Our target is a helix-turn-helix transcriptional regulator from Nocardiaceae.

Here is its sequence: MTQDEPKMGHGLGAEMPQSGVRGFSPQALDDAMRRKGAGRDDLADAIGVSRQSVGSWVAGRSVPTPALLVSAARWLDLSPADLAPVPADRLRIADLRVRAGLTQREAAEALDVGSTTITEVERGRRQFKSELGERMAEIYGVDYSIIDAAWKRTVAARQARLDSL

And here is the starting design, a 64-residue minibinder: HLPRITPELLPRLKQGAKARIERQFAPDFAAVGDDPPAQLKLRIARRKSIMKAYAYLEDLYAAQ

This is the structural model for those sequences.
Amino acid sequence: MTQDEPKMGHGLGAEMPQSGVRGFSPQALDDAMRRKGAGRDDLADAIGVSRQSVGSWVAGRSVPTPALLVSAARWLDLSPADLAPVPADRLRIADLRVRAGLTQREAAEALDVGSTTITEVERGRRQFKSELGERMAEIYGVDYSIIDAAWKRTVAARQARLDSL
Amino acid sequence: HLPRITPELLPRLKQGAKARIERQFAPDFAAVGDDPPAQLKLRIARRKSIMKAYAYLEDLYAAQ
């Protein structure tokens, strides 16, 4: 008797701390669609993706891009936080980017920095001056204090990982 | 004769340009209202305009 092969979605959700959509909840999406009386084809048509893509999100096989997360939430009369419920006191820099609807590449372009800079900042491996922090606050649409708090958590998470090795 | 840009003046010129661009974009933000994708596009466009103005001022400074 053979076991099922591992699924393609190994890096989804909480296991992708710096580059993915952390905390995406297939259950929250499914619940929101049920409350609206919307089928998978209704959401797919509304935000311009295939029914198969929505089905994959609901099944937990894949995660929407940040732009699609924002679009889905908006259509459902929700915020991105409702579909990826990372508590406000646990937000990291990467979460703020995702909630703005930006991939790492799009954020690097919008912030006028290299993609490596975004990746390293989000992993807690690169400090940044207040000027970049102010640009992040502007582009991500949050107060600077939220960037500062999220940065401290990003650094703390890296330190905890290093301490556990 | 155009006044010389000192190293101390350049940041002040940049802040002025940023403030002007922010004022120029305010009506566009008001027009889009609560539309997160549209607000994101405007924030990106505004930042790009600011960075263009900064680059122009840097070029003037370097060319003197």

Every structure and every gain or loss in binding is a computational prediction, unconfirmed by experiment.

The first trial is P37V. Binder residue P37 sits near the beginning of the second helix, where its ring rests against the target's V70. With valine there, predicted affinity is much higher, and this variant becomes the current lead. The valine itself only grazes target V70 and S71, but its binder neighbor P36 now settles against V70. The benefit may therefore be indirect, with the loss of one rigid proline letting the adjacent one fit better.

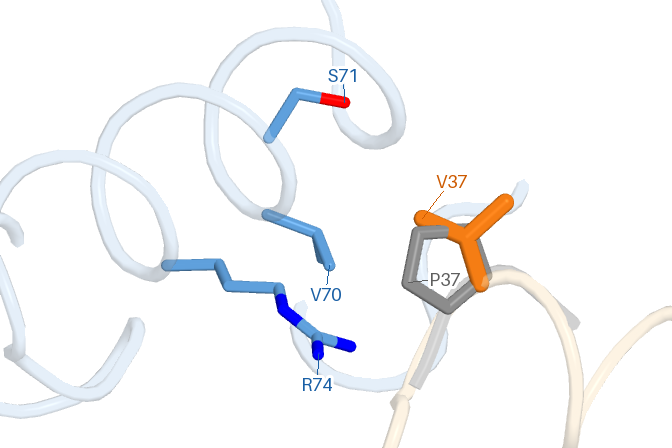
P37V is shown near target V70, S71 and R74, with the old side chain gray, the new one orange and target residues blue, as in all the close-ups. These views use one predicted model apiece and draw its polar contacts as dashes; some don't hold up in repeat predictions, and the text doesn't count them.

Next comes V37P/I50R. This trades the lightly contacting valine back for proline and replaces I50, which lies farther along the second helix and has no lasting contact with the target. The pair is predicted to improve binding, so we carry it forward. Binder P37 returns to target V70, P36 leaves it, and the new R50 forms a salt bridge with target E138. Meanwhile binder R47 switches from E138 to target D112, ending up near the target's positive R135. Since this design differs from the start only by I50R, the arginine gets the credit, probably for pairing with that glutamate.

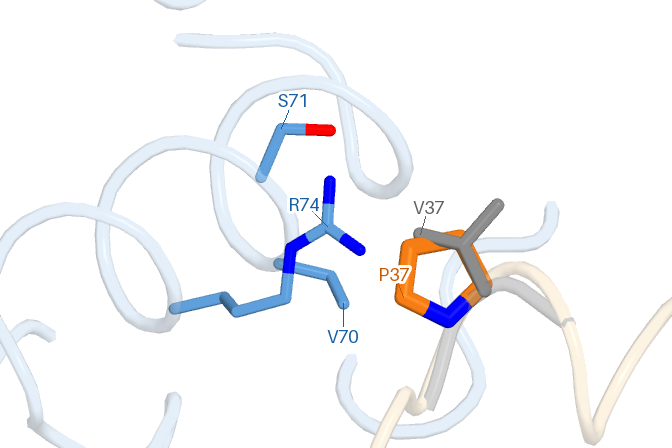
V37P is shown beside target V70, S71 and R74.

Now take D35E, in the loop before the binder's second helix, where the aspartate makes a salt bridge with target R74. Predicted affinity is essentially unchanged, and we keep the aspartate. Glutamate makes the same bridge, which suggests that the loop can accommodate a longer acid but gains nothing from the reach.

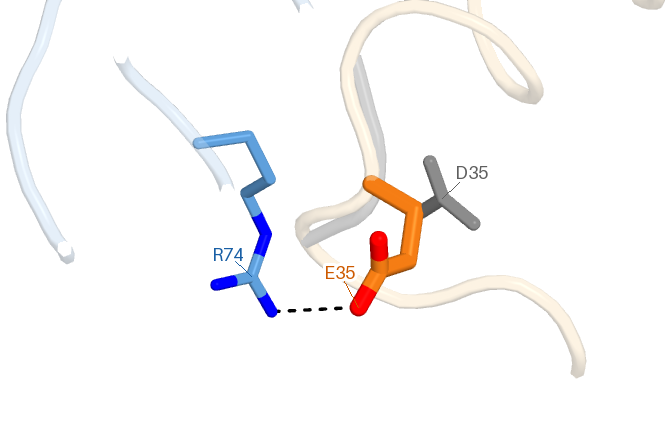
D35E is shown with target R74.

The trial L40K/R43E/R50E alters charges along the second helix. In the current lead, L40 lies against target L102 and R50 pairs with target E138. Binder R43 hydrogen bonds to the backbone of target E138 and I139 while resting on I139 and G141. Predicted affinity is far lower, and the variant cannot be placed reliably on the target. Acids near E138 would plausibly be repelled, and lysine is a poor partner for a leucine, but we cannot divide the blame.

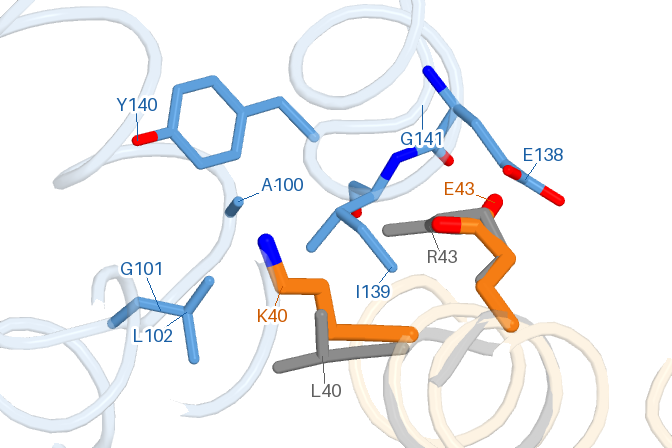
R43E and L40K are overlaid on the earlier design's pose, near target A100 to L102 and E138 to G141.

With L40D/I44V/M51L we turn to the helix's hydrophobic residues. Binder L40 touches target L102, I44 sits against target A110 and I139, and M51 just brushes target D112. This combination is predicted to impair binding severely. No dependable bound arrangement emerges, so we have only chemistry to go on. Burying aspartate against leucine would strip water from a charge without giving it a partner, though the other changes may also contribute.

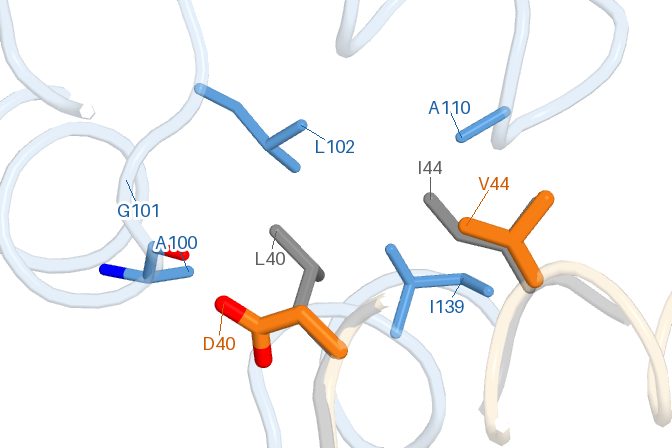
I44V and L40D are overlaid on the earlier design's pose, with target L102, A110 and I139 among the residues drawn.

Consider D35N/P37V/R47L. Going in, binder D35 pairs with target R74, and P37 contacts target V70. Binder R47 bridges to target D112 and lies across target I139 and R135, close to the latter's like charge. Predicted affinity is higher, and all three changes enter the current lead.

Binder L47 keeps the contacts with R135 and I139 without bringing a positive charge, and N35 rests on R74 without a salt bridge. As V37 eases off V70, binder P36 moves onto it again, and binder K48 gains a hydrogen bond to the backbone of target E109. Leucine may suit the nonpolar stem of R135 and relieve repulsion, but P37V has already helped alone, so we cannot say how much the other two add.

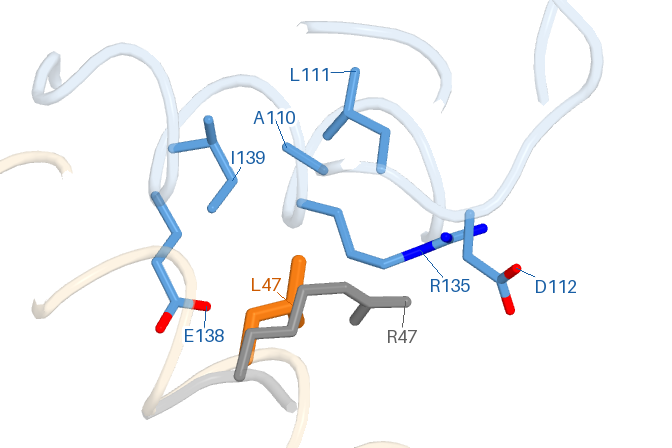
R47L is shown among target A110 to D112, R135, E138 and I139.

From there we try F25Y/L47Y/S49E. Of these binder positions, only L47 steadily touches the target, at R135 and I139; F25 is in the first helix and S49 in the second. The result is a lower predicted affinity, so the current lead stays. Yet Y47 hydrogen bonds to target D112 and R135, and binder K48 gains a salt bridge with D112. Binder R43, however, loses its nonpolar contact with I139. Perhaps the bulky ring disturbs that fit, or the cost lies in the other changes. Added hydrogen bonds do not guarantee a better design.

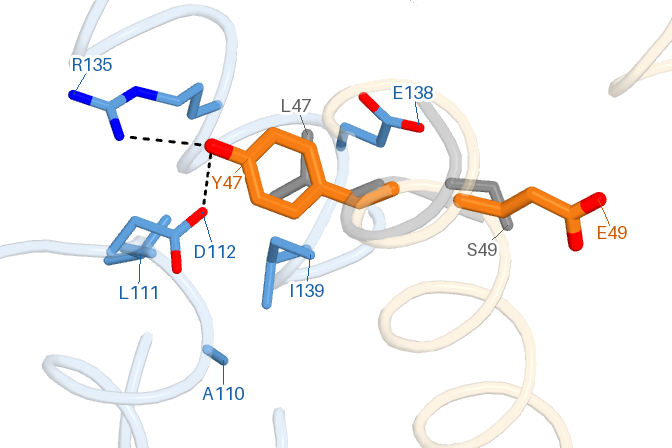
L47Y and S49E are shown with target residues including D112, R135, E138 and I139.

What about K41N/M51Q? Both are in the second helix, where K41 has no persistent partner on the target and M51 now leans on target R135. Together they are predicted to impair binding. Binder N41 remains out of contact, while Q51 only skims target E131 and R135. Methionine may lie along the arginine's hydrocarbon stem better than a polar amide does, although asparagine at 41 could also weaken the helix.

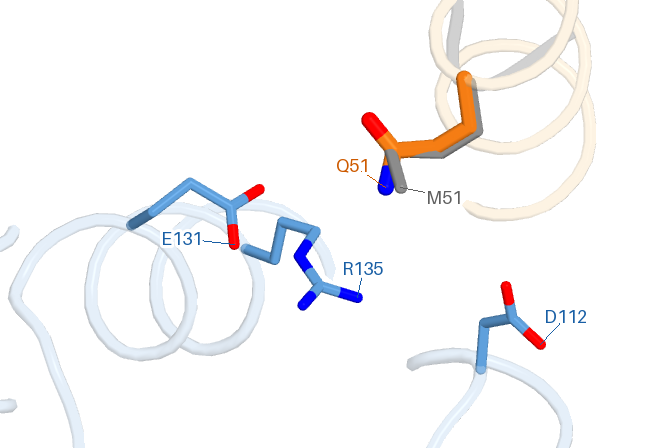
M51Q is shown near target D112, E131 and R135.

The trial R46K/K48R exchanges two positive residues on the same helix. Binder R46 forms a salt bridge with target E138, while K48 bonds to the backbone of target E109 and touches target A110. Predicted affinity comes out much lower. Both the bridge and the hydrogen bond survive, but R48 lacks the A110 contact, and the binder's E22 now lies near the negative E138. These shifts hardly explain so large a loss, but evidently conserving charge is not enough.

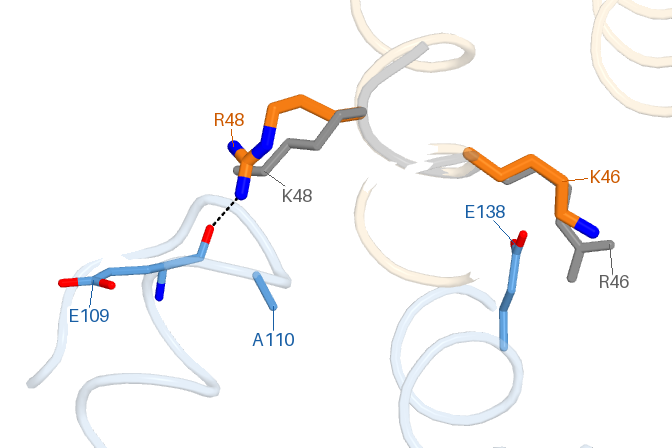
K48R and R46K are shown with target E109, A110 and E138.

Now N35D/A45P/R50I. In the binder's loop, N35 rests on target R74; in the helix, A45 makes no regular contact and R50 pairs with target E138. This set is predicted to impair binding greatly. Binder D35 still touches R74, but I50 scarcely reaches E138, L47 comes against that glutamate, and R43 no longer rests on target I139. The lost salt bridge probably matters, and so may a proline in mid-helix, since it cannot donate the backbone hydrogen bond that a helix relies on.

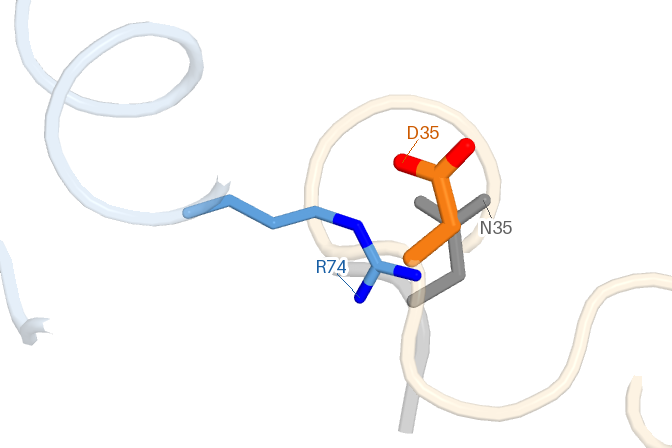
N35D is shown next to target R74.

In R43E/L47P, we replace the arginine that holds the backbone of target E138 and I139, along with the leucine that covers target R135 and I139. Here predicted affinity is far lower, and the modelled complex is too uncertain to read contacts from. Glutamate cannot donate hydrogen bonds to backbone carbonyls as arginine can, and proline may bend the helix. Either could be responsible.

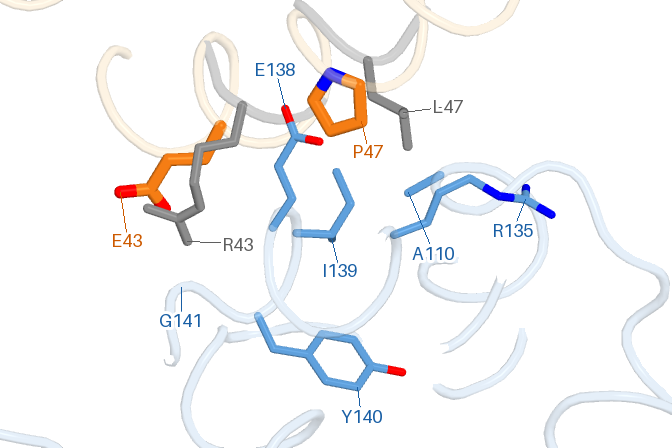
R43E and L47P are overlaid on the earlier design's pose, near target A110, R135 and E138 to G141.

Then comes a single change, R46L, at an arginine that pairs with target E138. On its own it is predicted to impair binding sharply, leaving no trustworthy placement of the binder. Leucine is comfortable in helices, so the likelier cause is the missing charge interaction. Notice that binder R50 is still present and apparently cannot make up for it.

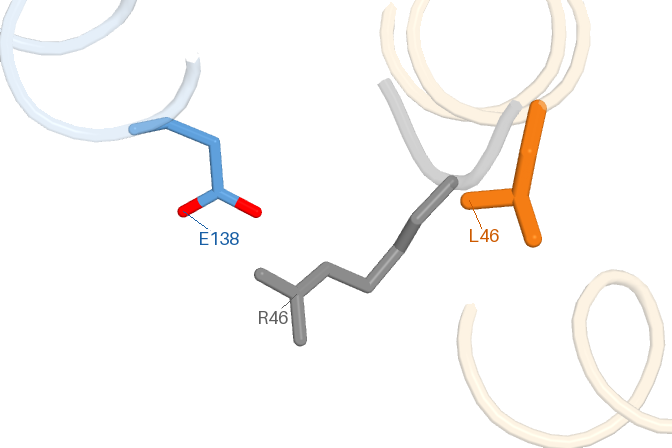
R46L is shown with target E138.

Our next trial is L40A/K48E/S49E. Binder L40 meets target L102, K48 engages target E109 and A110, and S49 has no settled contact. Predicted affinity is much lower for this variant, whose position on the target is unresolved. Alanine would give up hydrophobic surface, and the new glutamates would add negative charge near the target's acidic E109 and D112. Both explanations are reasonable, and this trial does not separate them.

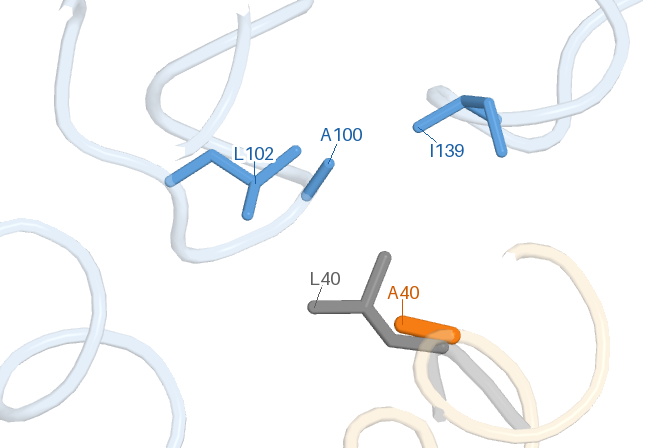
L40A is overlaid on the earlier design's pose, beside target A100, L102 and I139.

With R43K/K48G/R50N we alter the binder's hydrogen bonds to the target backbone, from R43 to E138 and I139 and from K48 to E109, as well as the salt bridge from R50 to E138. The changes are predicted to impair binding heavily, and no convincing complex forms. Lysine lacks arginine's broad, flat hydrogen-bonding group, glycine tends to loosen a helix, and asparagine is short and neutral, so the loss may have several sources.

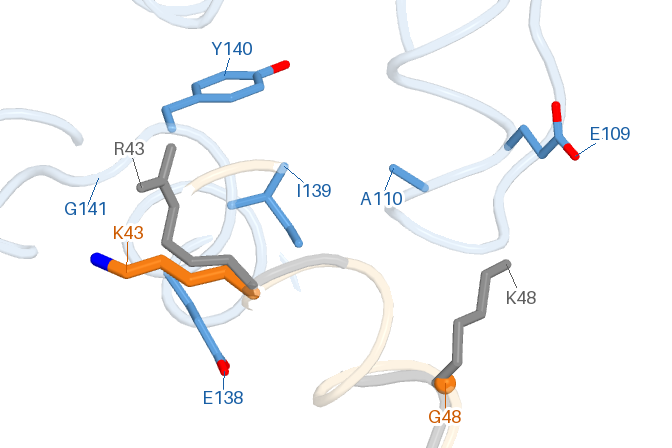
R43K and K48G are overlaid on the earlier design's pose, with target E109, A110 and E138 to G141.

Let's look at V37A/R50I. Binder V37 lightly touches target V70 and S71, and R50 has its bridge to target E138. We get a far lower predicted affinity. Binder A37 falls out of steady contact and I50 only grazes E138, which now has binder L47 against it and binder E22 nearby. Binder R43 stops resting on target I139, and K48 loses its bond to target E109. The disturbance seems to spread well beyond the changed positions.

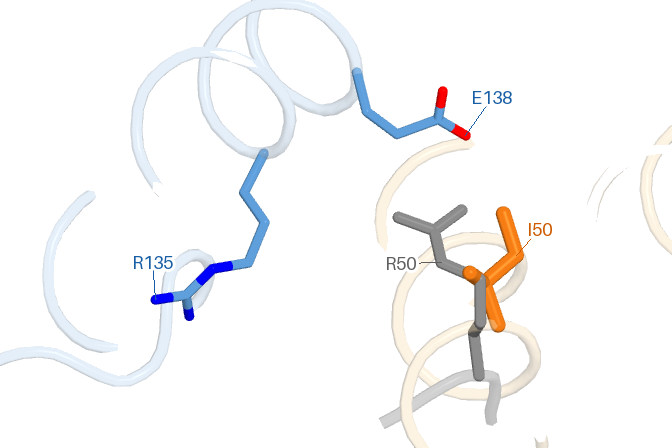
R50I is shown near target R135 and E138.

The change I44A shortens a side chain that nestles against target A110 and I139 from the middle of the helix. It is predicted to impair binding. Alanine makes only glancing contact with those residues, and the bond from binder K48 to target E109 disappears. Isoleucine probably fills this hydrophobic space and helps hold its neighbors in position.

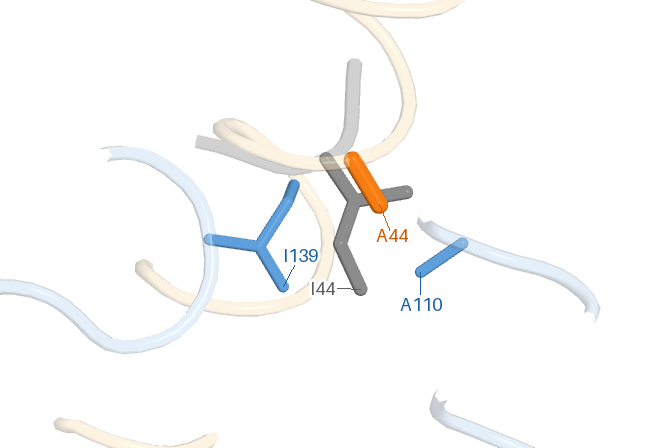
I44A is shown with target A110 and I139.

Now we take R50I alone, replacing the arginine that pairs with target E138. Predicted affinity is lower than for the current lead. The isoleucine finds no stable partner, binder L47 shifts against E138, R43 loses its nonpolar contact with target I139, and K48 lets go of target E109. This supports a role for the salt bridge. The loss is also smaller than with V37A/R50I or N35D/A45P/R50I, suggesting that the accompanying changes there carry costs of their own.

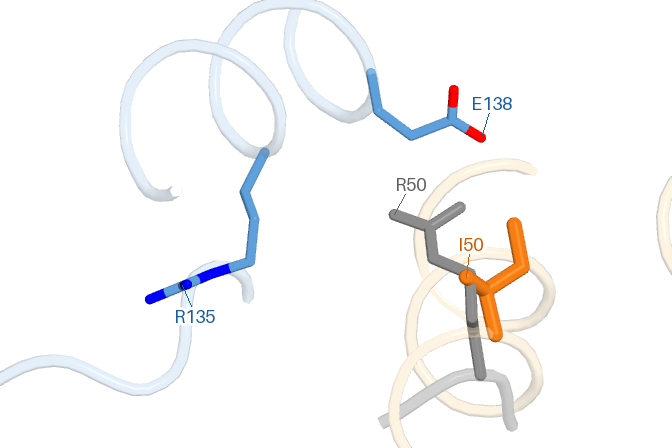
R50I is shown beside target R135 and E138.

In R46A/R50M, both of the replaced arginines form salt bridges with target E138. The pair is predicted to impair binding substantially, and the binder has no well-defined position. Neither alanine nor methionine can complement a carboxylate, so the result fits what we have seen on removing each arginine separately.

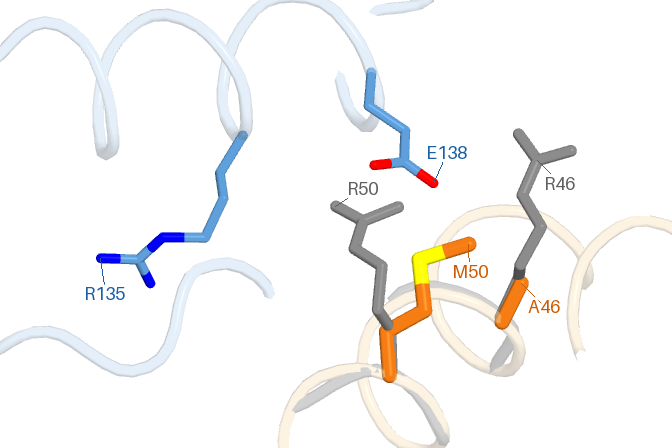
R50M and R46A are overlaid on the earlier design's pose, near target R135 and E138.

Take L40A/R46M/M51E, where binder L40 contacts target L102, R46 pairs with target E138, and M51 lies along target R135. Predicted affinity is much lower. Binder A40 merely brushes target A100, and M46 hardly reaches E138. Binder E51 gains a salt bridge with R135 but also sits near the target's negative E131. Elsewhere, binder L47 meets E138 and K48 bonds to the backbone of target A110. These additions apparently cannot repay what is lost at positions 40 and 46.

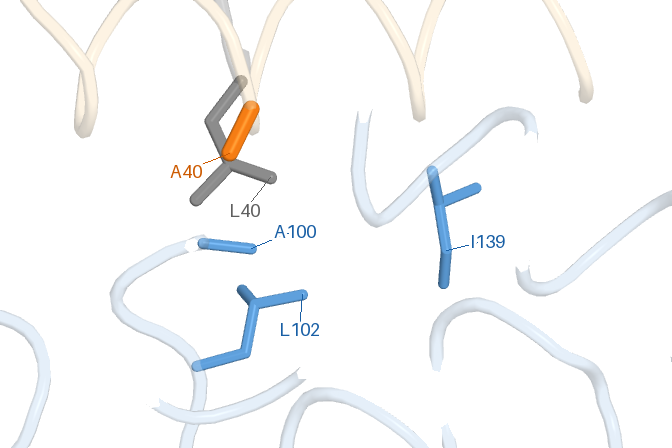
L40A is shown with target A100, L102 and I139.

The best design overall is thus the one from the D35N/P37V/R47L trial. It differs from the start by D35N/P37V/R47L/I50R, its predicted affinity is much higher than the start's, and its interface is modelled with confidence.

Its sequence is: HLPRITPELLPRLKQGAKARIERQFAPDFAAVGDNPVAQLKLRIARLKSRMKAYAYLEDLYAAQ

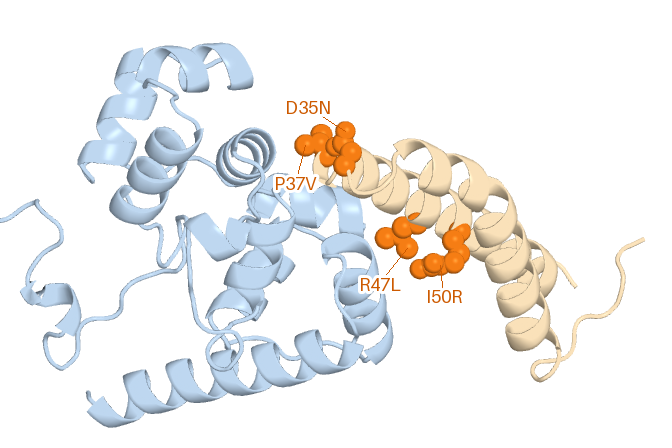
The whole final complex is shown with the target pale blue, the binder pale orange and the side chains that differ from the start as orange spheres.

So what does this target want from a binder? The predictions favor a helix that presents arginines to target E138 and hydrophobic side chains to the surface around it. Single changes give the clearest support to binder R46 and R50 for the salt bridges, to a bulky I44 against target A110 and I139, and to valine at 37, which seems to let P36 reach target V70. Combined changes suggest, less directly, keeping binder R43 for the backbone of target E138 and I139, L40 for target L102, and K48 for the backbone of target E109, with nonpolar L47 and M51 beside target R135. Binder position 35, next to target R74, looks more tolerant.

The predictions disfavor acids facing the target's acidic patch, small or charged replacements for the hydrophobic contacts, and proline or glycine in the middle of the helix, though much of that evidence comes from grouped changes. They also caution against treating lysine and arginine as interchangeable, even where the salt bridge survives.